The target was a DUF4404 family protein from Candidatus Methylospira mobilis.

Target sequence: MMEKIMSKSEISRALDALRQEIDQIENSAHDDKQRLLALLDTIEDSQEERTEAEAPHALLSEVSEALTEFEVKHPSITGILNDILVILGNSGI

Starting nanobody, numbered sequentially like the target: QVQLQESGGGLVQAGGSLRLSCAASGHISNLAATGWFRQAPGKEREFVGAISSSGRSTSYADSVKDRFTISRDNAKNTVYLEMNNLKPEDTAVYYCAARRRVFLLFYDEDGYDYWGQGTQVTVSS

Co-folded model of the target and the binder:
Amino acid sequence: MMEKIMSKSEISRALDALRQEIDQIENSAHDDKQRLLALLDTIEDSQEERTEAEAPHALLSEVSEALTEFEVKHPSITGILNDILVILGNSGI
Amino acid sequence: QVQLQESGGGLVQAGGSLRLSCAASGHISNLAATGWFRQAPGKEREFVGAISSSGRSTSYADSVKDRFTISRDNAKNTVYLEMNNLKPEDTAVYYCAARRRVFLLFYDEDGYDYWGQGTQVTVSS
Repeated sequence: MMEKIMSKSEISRALDALRQEIDQIENSAHDDKQRLLALLDTIEDSQEERTEAEAPHALLSEVSEALTEFEVKHPSITGILNDILVILGNSGI
Repeated sequence: QVQLQESGGGLVQAGGSLRLSCAASGHISNLAATGWFRQAPGKEREFVGAISSSGRSTSYADSVKDRFTISRDNAKNTVYLEMNNLKPEDTAVYYCAARRRVFLLFYDEDGYDYWGQGTQVTVSS
């Protein structure tokens, strides 16, 4: 299976979509926006060839936590976070 | 585990500058952020500022925002706190802290897993 090549393309599109949704978060939810941006930054770094910061399971746990916390508050992000969770889970196996 | 060692503290006159260093050693590859906290006598420890391991994200307490700068040198595994225009109210023990978790606010003290022993900064008027 060409999953590694497909995963990189899929993750790039998911990250672009996530960034677009984070940009739409109102400034009144600044803390939520900051945490989501930090998560996005870390995922992007993990996808660079020379940056292998953390095992996929630890990052998966944090993405899952974000999905659970924001399911109600930021529902537009939930589907994207789930896509990222699946992509990262496949890349760590 | 991770060990953090602060250095660079001391006595400085108001209006002066000082640079603190935080050297990290051990299993540092999974650290997500490094922060600075401070505790003045008789007061609760408070957030000063933090920087992500990539260096792309920084955060500062409002009281220091235009006077303090955090930077990092990943080749030396060291984070710096440059303090300018120091005031007597900046007098405190300064602690370096590091965390593994990404999905936390930089100012959330409970999210930091490793702590240094602290270095004293004293600003005379």

All structures and binding outcomes described here were predicted by computation rather than measured.

The first step introduced V102I into CDR3 of the starting nanobody, the initial reference, and the predicted effect was negative. Val102 had rested against target Ala38, Thr42 and Glu62, with a backbone hydrogen bond to Glu62. Isoleucine added only one carbon, yet the variant could not be placed reliably on the target, so its contacts offered no explanation.

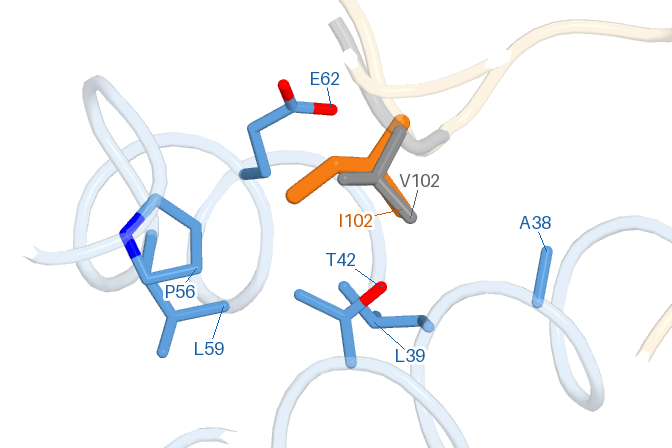
V102I is shown with target Ala38, Leu39, Thr42 and Glu62, with the old side chain in gray, the new one in orange and target residues in blue. Only one of the repeated predictions is pictured each time, with dashes for its possible hydrogen bonds; only those that persist from model to model count as bonds in the text.

The second step, F103W in CDR3, was disfavored by the calculation. Phe103 had sat among target Arg35, Leu36, Glu62, Glu65, Ala66 and Phe70, its backbone bonded to Glu62. No dependable complex emerged with tryptophan, whose larger ring may have suited this site less well.

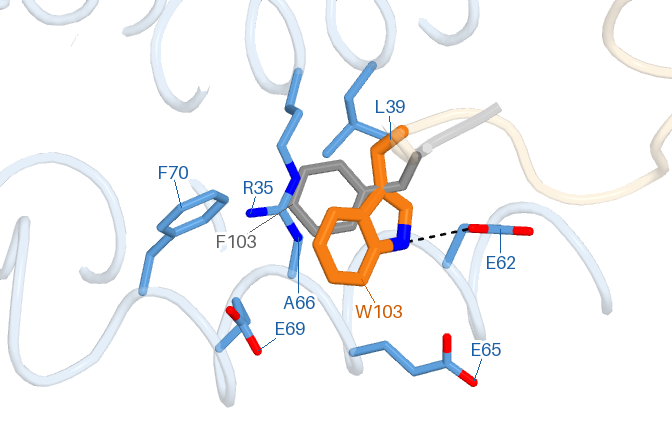
F103W is shown with target Arg35, Leu39, Glu62, Ala66 and Phe70.

Step three made S57V in CDR2, with a negative predicted effect. Ser57 had only grazed target Asp41, and the valine variant's position on the target was uncertain, leaving the cause unresolved.

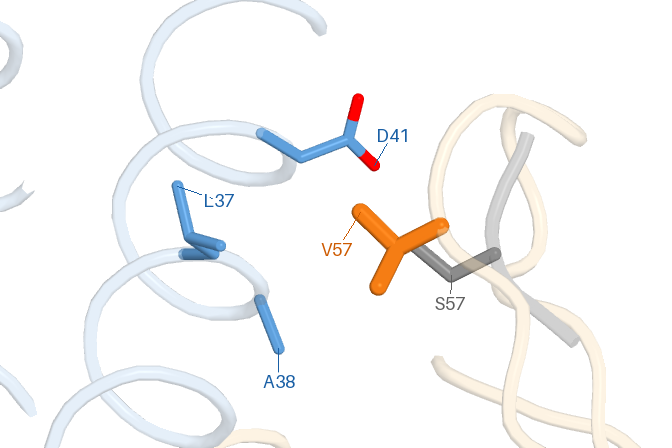
S57V is shown beside target Leu37, Ala38 and Asp41.

Step four placed A32R in CDR1 and was strongly favored by the calculation. Ala32 had made no lasting contact, whereas the longer arginine reached target Thr42. Elsewhere, binder Phe106 gained contact with target Gln34, and binder Val102 stopped leaning on target Glu62 but kept its hydrogen bond. Added reach and a positive charge near an acidic surface plausibly helped, although Arg32 formed no salt bridge. This variant became the reference.

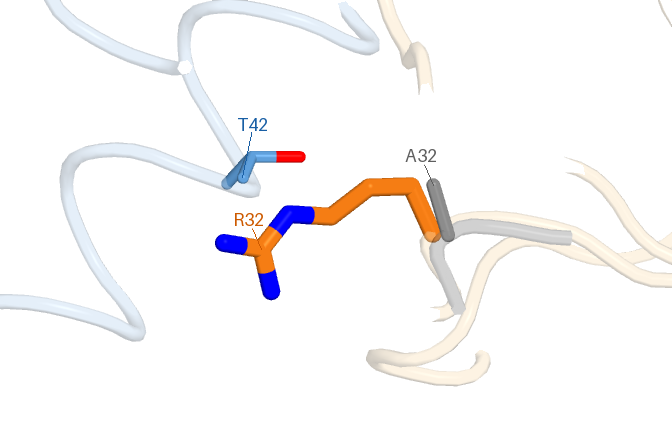
A32R is shown with target Thr42.

In step five, F103W was made alongside Arg32, and the predicted effect was strongly negative. Tryptophan hydrogen-bonded to the backbone of target Glu62 and touched Glu69, but lost phenylalanine's contacts with Leu36 and Phe70. Binder Phe106 also lost its contact with target Gln34. New polar links, including a salt bridge from binder Arg32 to target Glu62, apparently could not compensate for the altered fit.

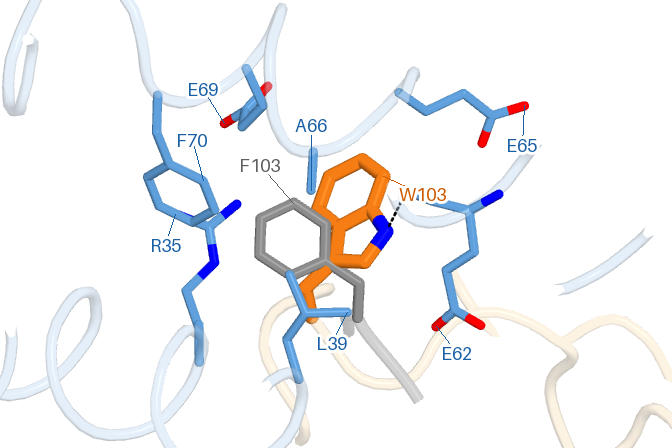
F103W is shown among target Arg35, Glu62, Glu65, Glu69 and Phe70.

The calculation strongly disfavored V102P, the sixth step. In the reference, Val102 lay against target Ala38, Leu39 and Thr42 and bonded through its backbone to Glu62. Proline lacks an amide hydrogen and restricts the backbone, so it probably disrupted that bond or the loop's shape, though no trustworthy complex was available to confirm this.

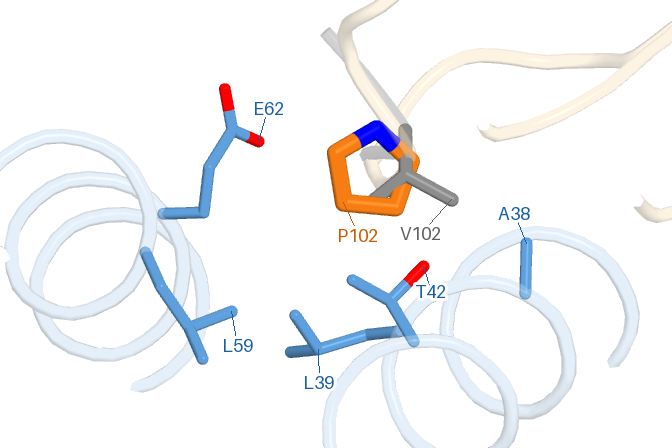
V102P is shown with target Ala38, Leu39, Thr42, Leu59 and Glu62.

Step seven applied V102I to the Arg32 reference, and the predicted effect was positive. Isoleucine kept valine's contacts with target Ala38, Leu39 and Thr42 and the backbone bond to Glu62, perhaps filling the same patch more fully. Since only A32R distinguished this comparison from step one, the benefit appeared to depend on Arg32. Ile102 was carried forward.

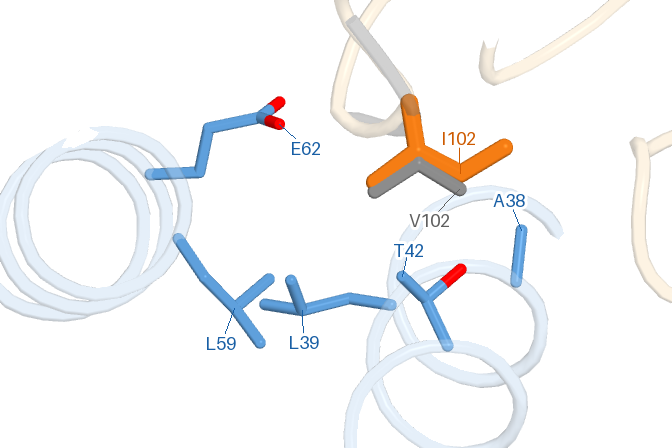
V102I is shown beside target Ala38, Leu39, Thr42, Leu59 and Glu62.

Step eight combined S29G and N30F in CDR1, and the predicted effect was essentially neutral. Neither position engaged the target consistently before or after mutation, so the added aromatic ring apparently had no partner. Neither mutation was kept.

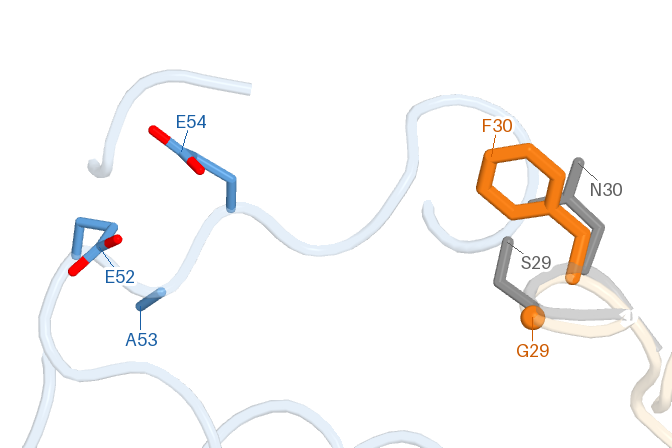
S29G and N30F are shown with target Glu52, Ala53 and Glu54.

The CDR2 pair S54I and R56F, tested in step nine, was strongly disfavored. Ser54 had only brushed target Asp41 and Asp45, but Arg56 had formed salt bridges with Asp41, Glu44 and Asp45 and a hydrogen bond to the Asp41 backbone, despite lying near the like charge of target Arg19. Removing the cation from this acidic patch was a likely cause, but the variant had no reliable placement and the two mutations were not separated.

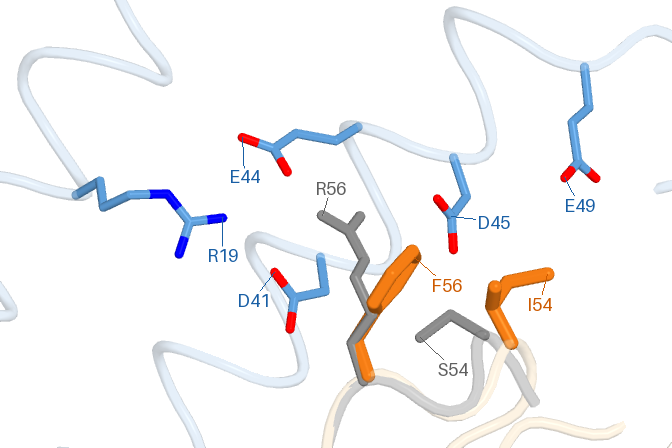
S54I and R56F are shown overlaid on the earlier design's pose, with target Arg19, Asp41, Glu44 and Asp45.

Step ten, S52T in CDR2, left the prediction about unchanged. Serine had no stable partner, and threonine only skimmed target Ala38. Binder Arg56 exchanged its salt bridge to target Asp45 for one to Glu48, while binder Phe106 replaced Ser57 against target Ala38. These exchanges seemed to balance, and Ser52 stayed.

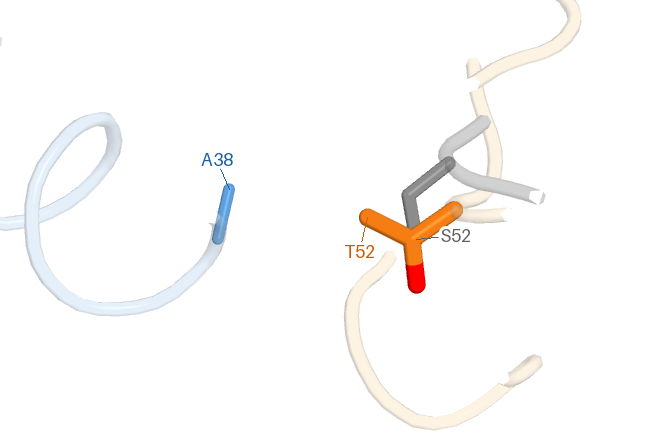
S52T is shown with target Ala38.

In step eleven, F103W was introduced next to Ile102, with a large negative predicted effect. Tryptophan kept contact with target Leu36, Leu39, Ala66 and Phe70 and gained hydrogen bonds to Arg35 and Glu69, but no longer lay against Glu62 and Glu65. Lost hydrophobic partners therefore could not be the general explanation for its cost, and the ring's size or shape seemed more likely.

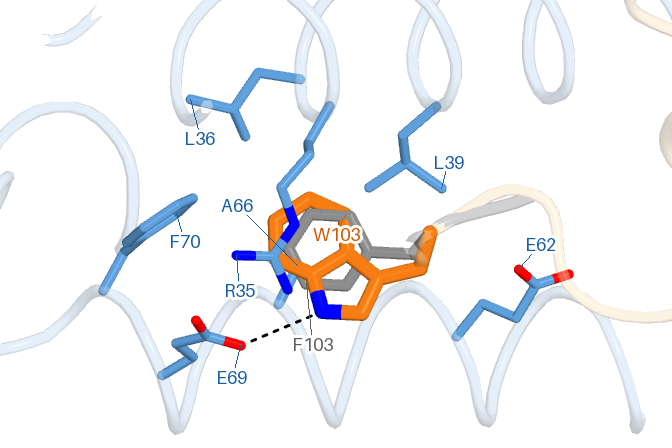
F103W is shown with target Arg35, Leu36, Leu39, Glu69 and Phe70.

Step twelve paired R32L with Y107T in CDR3 and was strongly disfavored by the calculation. Arginine's contact with target Thr42 gave way to glancing contacts between leucine and Thr42 and Glu62. Threonine lost tyrosine's hydrogen bond and packing with target Asp31. Step four pointed toward the loss of Arg32 as a cause, but neither mutation was tested alone.

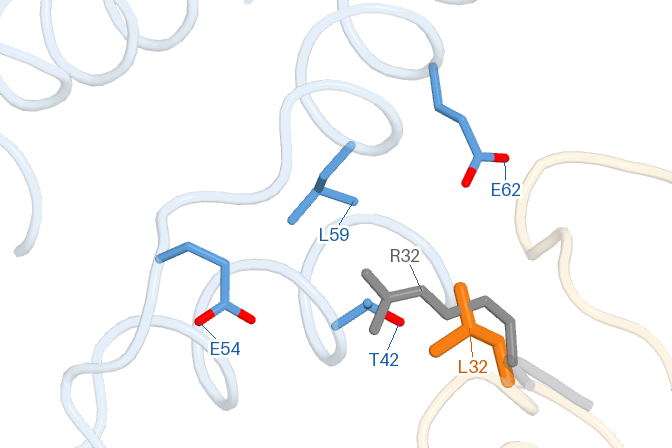
R32L is shown with target Thr42, Glu54, Leu59 and Glu62.

For R56H with F103W, the thirteenth step, the predicted effect was strongly negative. Histidine, shorter and mostly uncharged, still touched target Asp41 but formed none of arginine's salt bridges. Tryptophan retained phenylalanine's partners and added a hydrogen bond to target Glu69. The lost charge pairing could have contributed, although F103W alone had already been very costly.

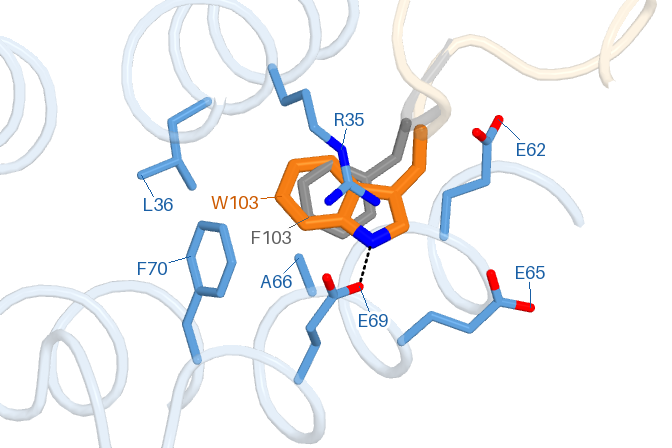
F103W is shown among target Arg35, Leu36, Glu62, Glu69 and Phe70.

Step fourteen, F103Y, was strongly disfavored. Phenylalanine had nestled against target Leu36, Leu39, Ala66 and Phe70, whereas the tyrosine variant yielded no credible arrangement. The site may have had little tolerance for the extra length or polarity of even a hydroxyl group.

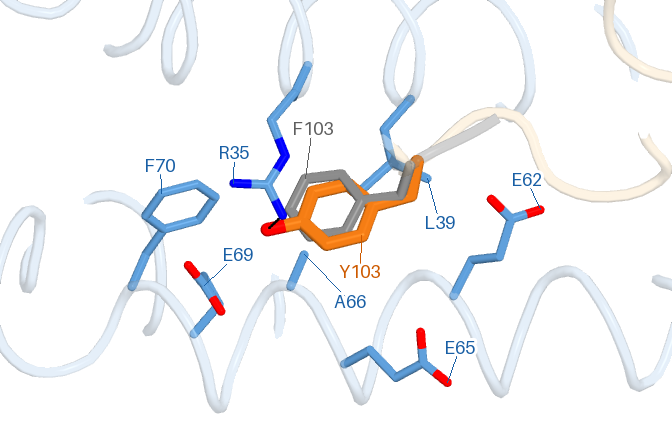
F103Y is shown with target Arg35, Leu39, Glu62, Ala66 and Phe70.

Step fifteen joined S57V with Y107K, and the predicted effect was positive. Valine kept serine's contact with target Ala38 and replaced its hydrogen bond to Asp41 with packing, while binder Ser54 gained a bond to that aspartate. Binder Phe106 reached target Ala38, and binder Arg56 traded target Glu44 for Glu48 and was no longer close to Arg19. Lysine gave up tyrosine's contacts with target Asp31 and found no steady partner, though its charge may have suited the acidic target. S57V alone had been disfavored in the starting design, so neither mutation could be credited separately. Both entered the reference.

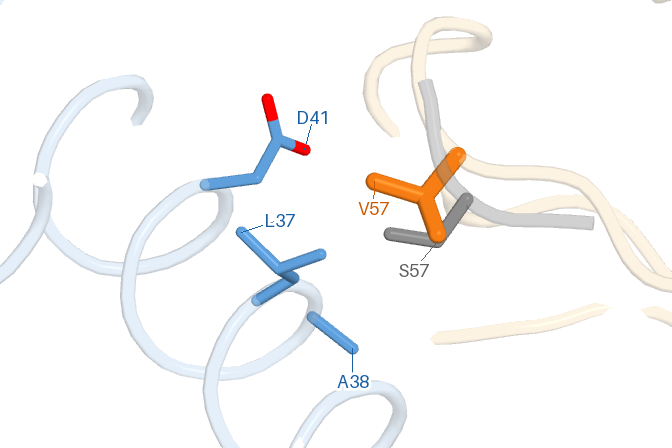
S57V is shown with target Leu37, Ala38 and Asp41.

Step sixteen made S52T in this reference and was favored by the calculation. Serine had been in marginal contact with target Asp41, and threonine formed a hydrogen bond to it. Given the neutral result of step ten, the intervening mutations may have made Asp41 more accessible to this position. Thr52 was retained.

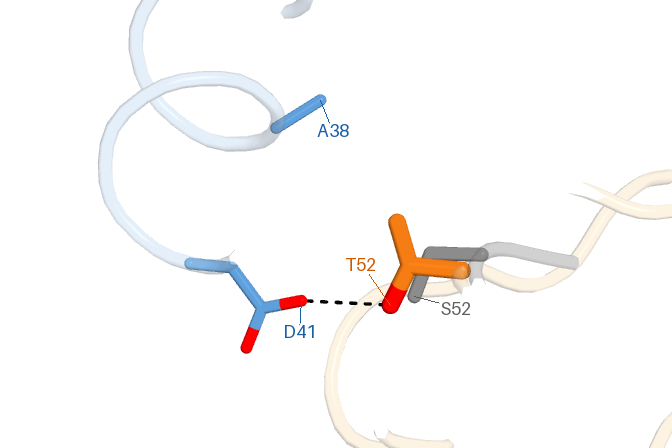
S52T is shown beside target Ala38 and Asp41.

The best design overall carried A32R, S52T, S57V, V102I and Y107K. It was strongly favored over the starting nanobody, and its interface was predicted with confidence.

Final sequence: QVQLQESGGGLVQAGGSLRLSCAASGHISNLRATGWFRQAPGKEREFVGAITSSGRVTSYADSVKDRFTISRDNAKNTVYLEMNNLKPEDTAVYYCAARRRIFLLFKDEDGYDYWGQGTQVTVSS

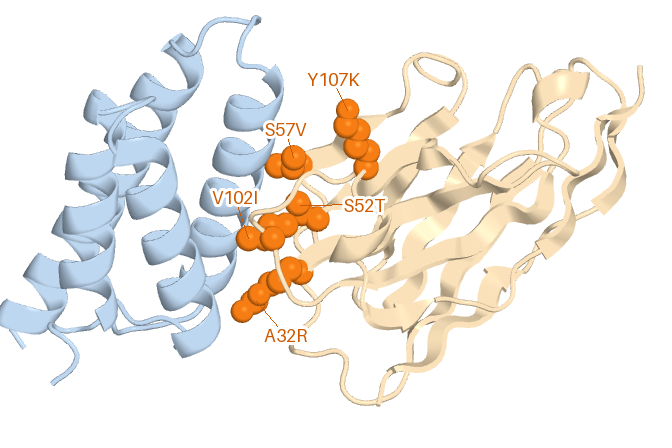
The whole final complex is shown with the target in pale blue, the binder in pale orange and the side chains that differ from the start as orange spheres.

Taken together, the predictions favored a binder that set closely fitting hydrophobic CDR3 residues against the target's helices and met the surrounding acids with cations and hydrogen-bond donors. Binder position 103 preferred phenylalanine against target Leu39, Ala66 and Phe70. Position 102 preferred a branched aliphatic residue against target Ala38, Leu39 and Thr42, with isoleucine favored once Arg32 lay against Thr42. Both CDR3 positions bonded through their backbones to target Glu62. In CDR2, the favored combination gathered Arg56, the hydroxyls of Thr52 and Ser54, and Val57 around target Asp41, with the valine favored only in a design that also carried Lys107. Binder Arg101 paired with target Glu62 and Glu65, and binder Leu105 and Phe106 covered target Asp31, Gln34, Arg35 and Ala38, although these binder positions were never varied.

The predictions argued against tryptophan or tyrosine at 103, proline at 102, and the paired mutations that removed Arg32 or Arg56, while changes at the noncontacting positions 29 and 30 offered no gain. Extra hydrogen bonds did not by themselves improve predicted binding, and conservative mutations such as V102I and S52T were favored only after other parts of the binder had changed.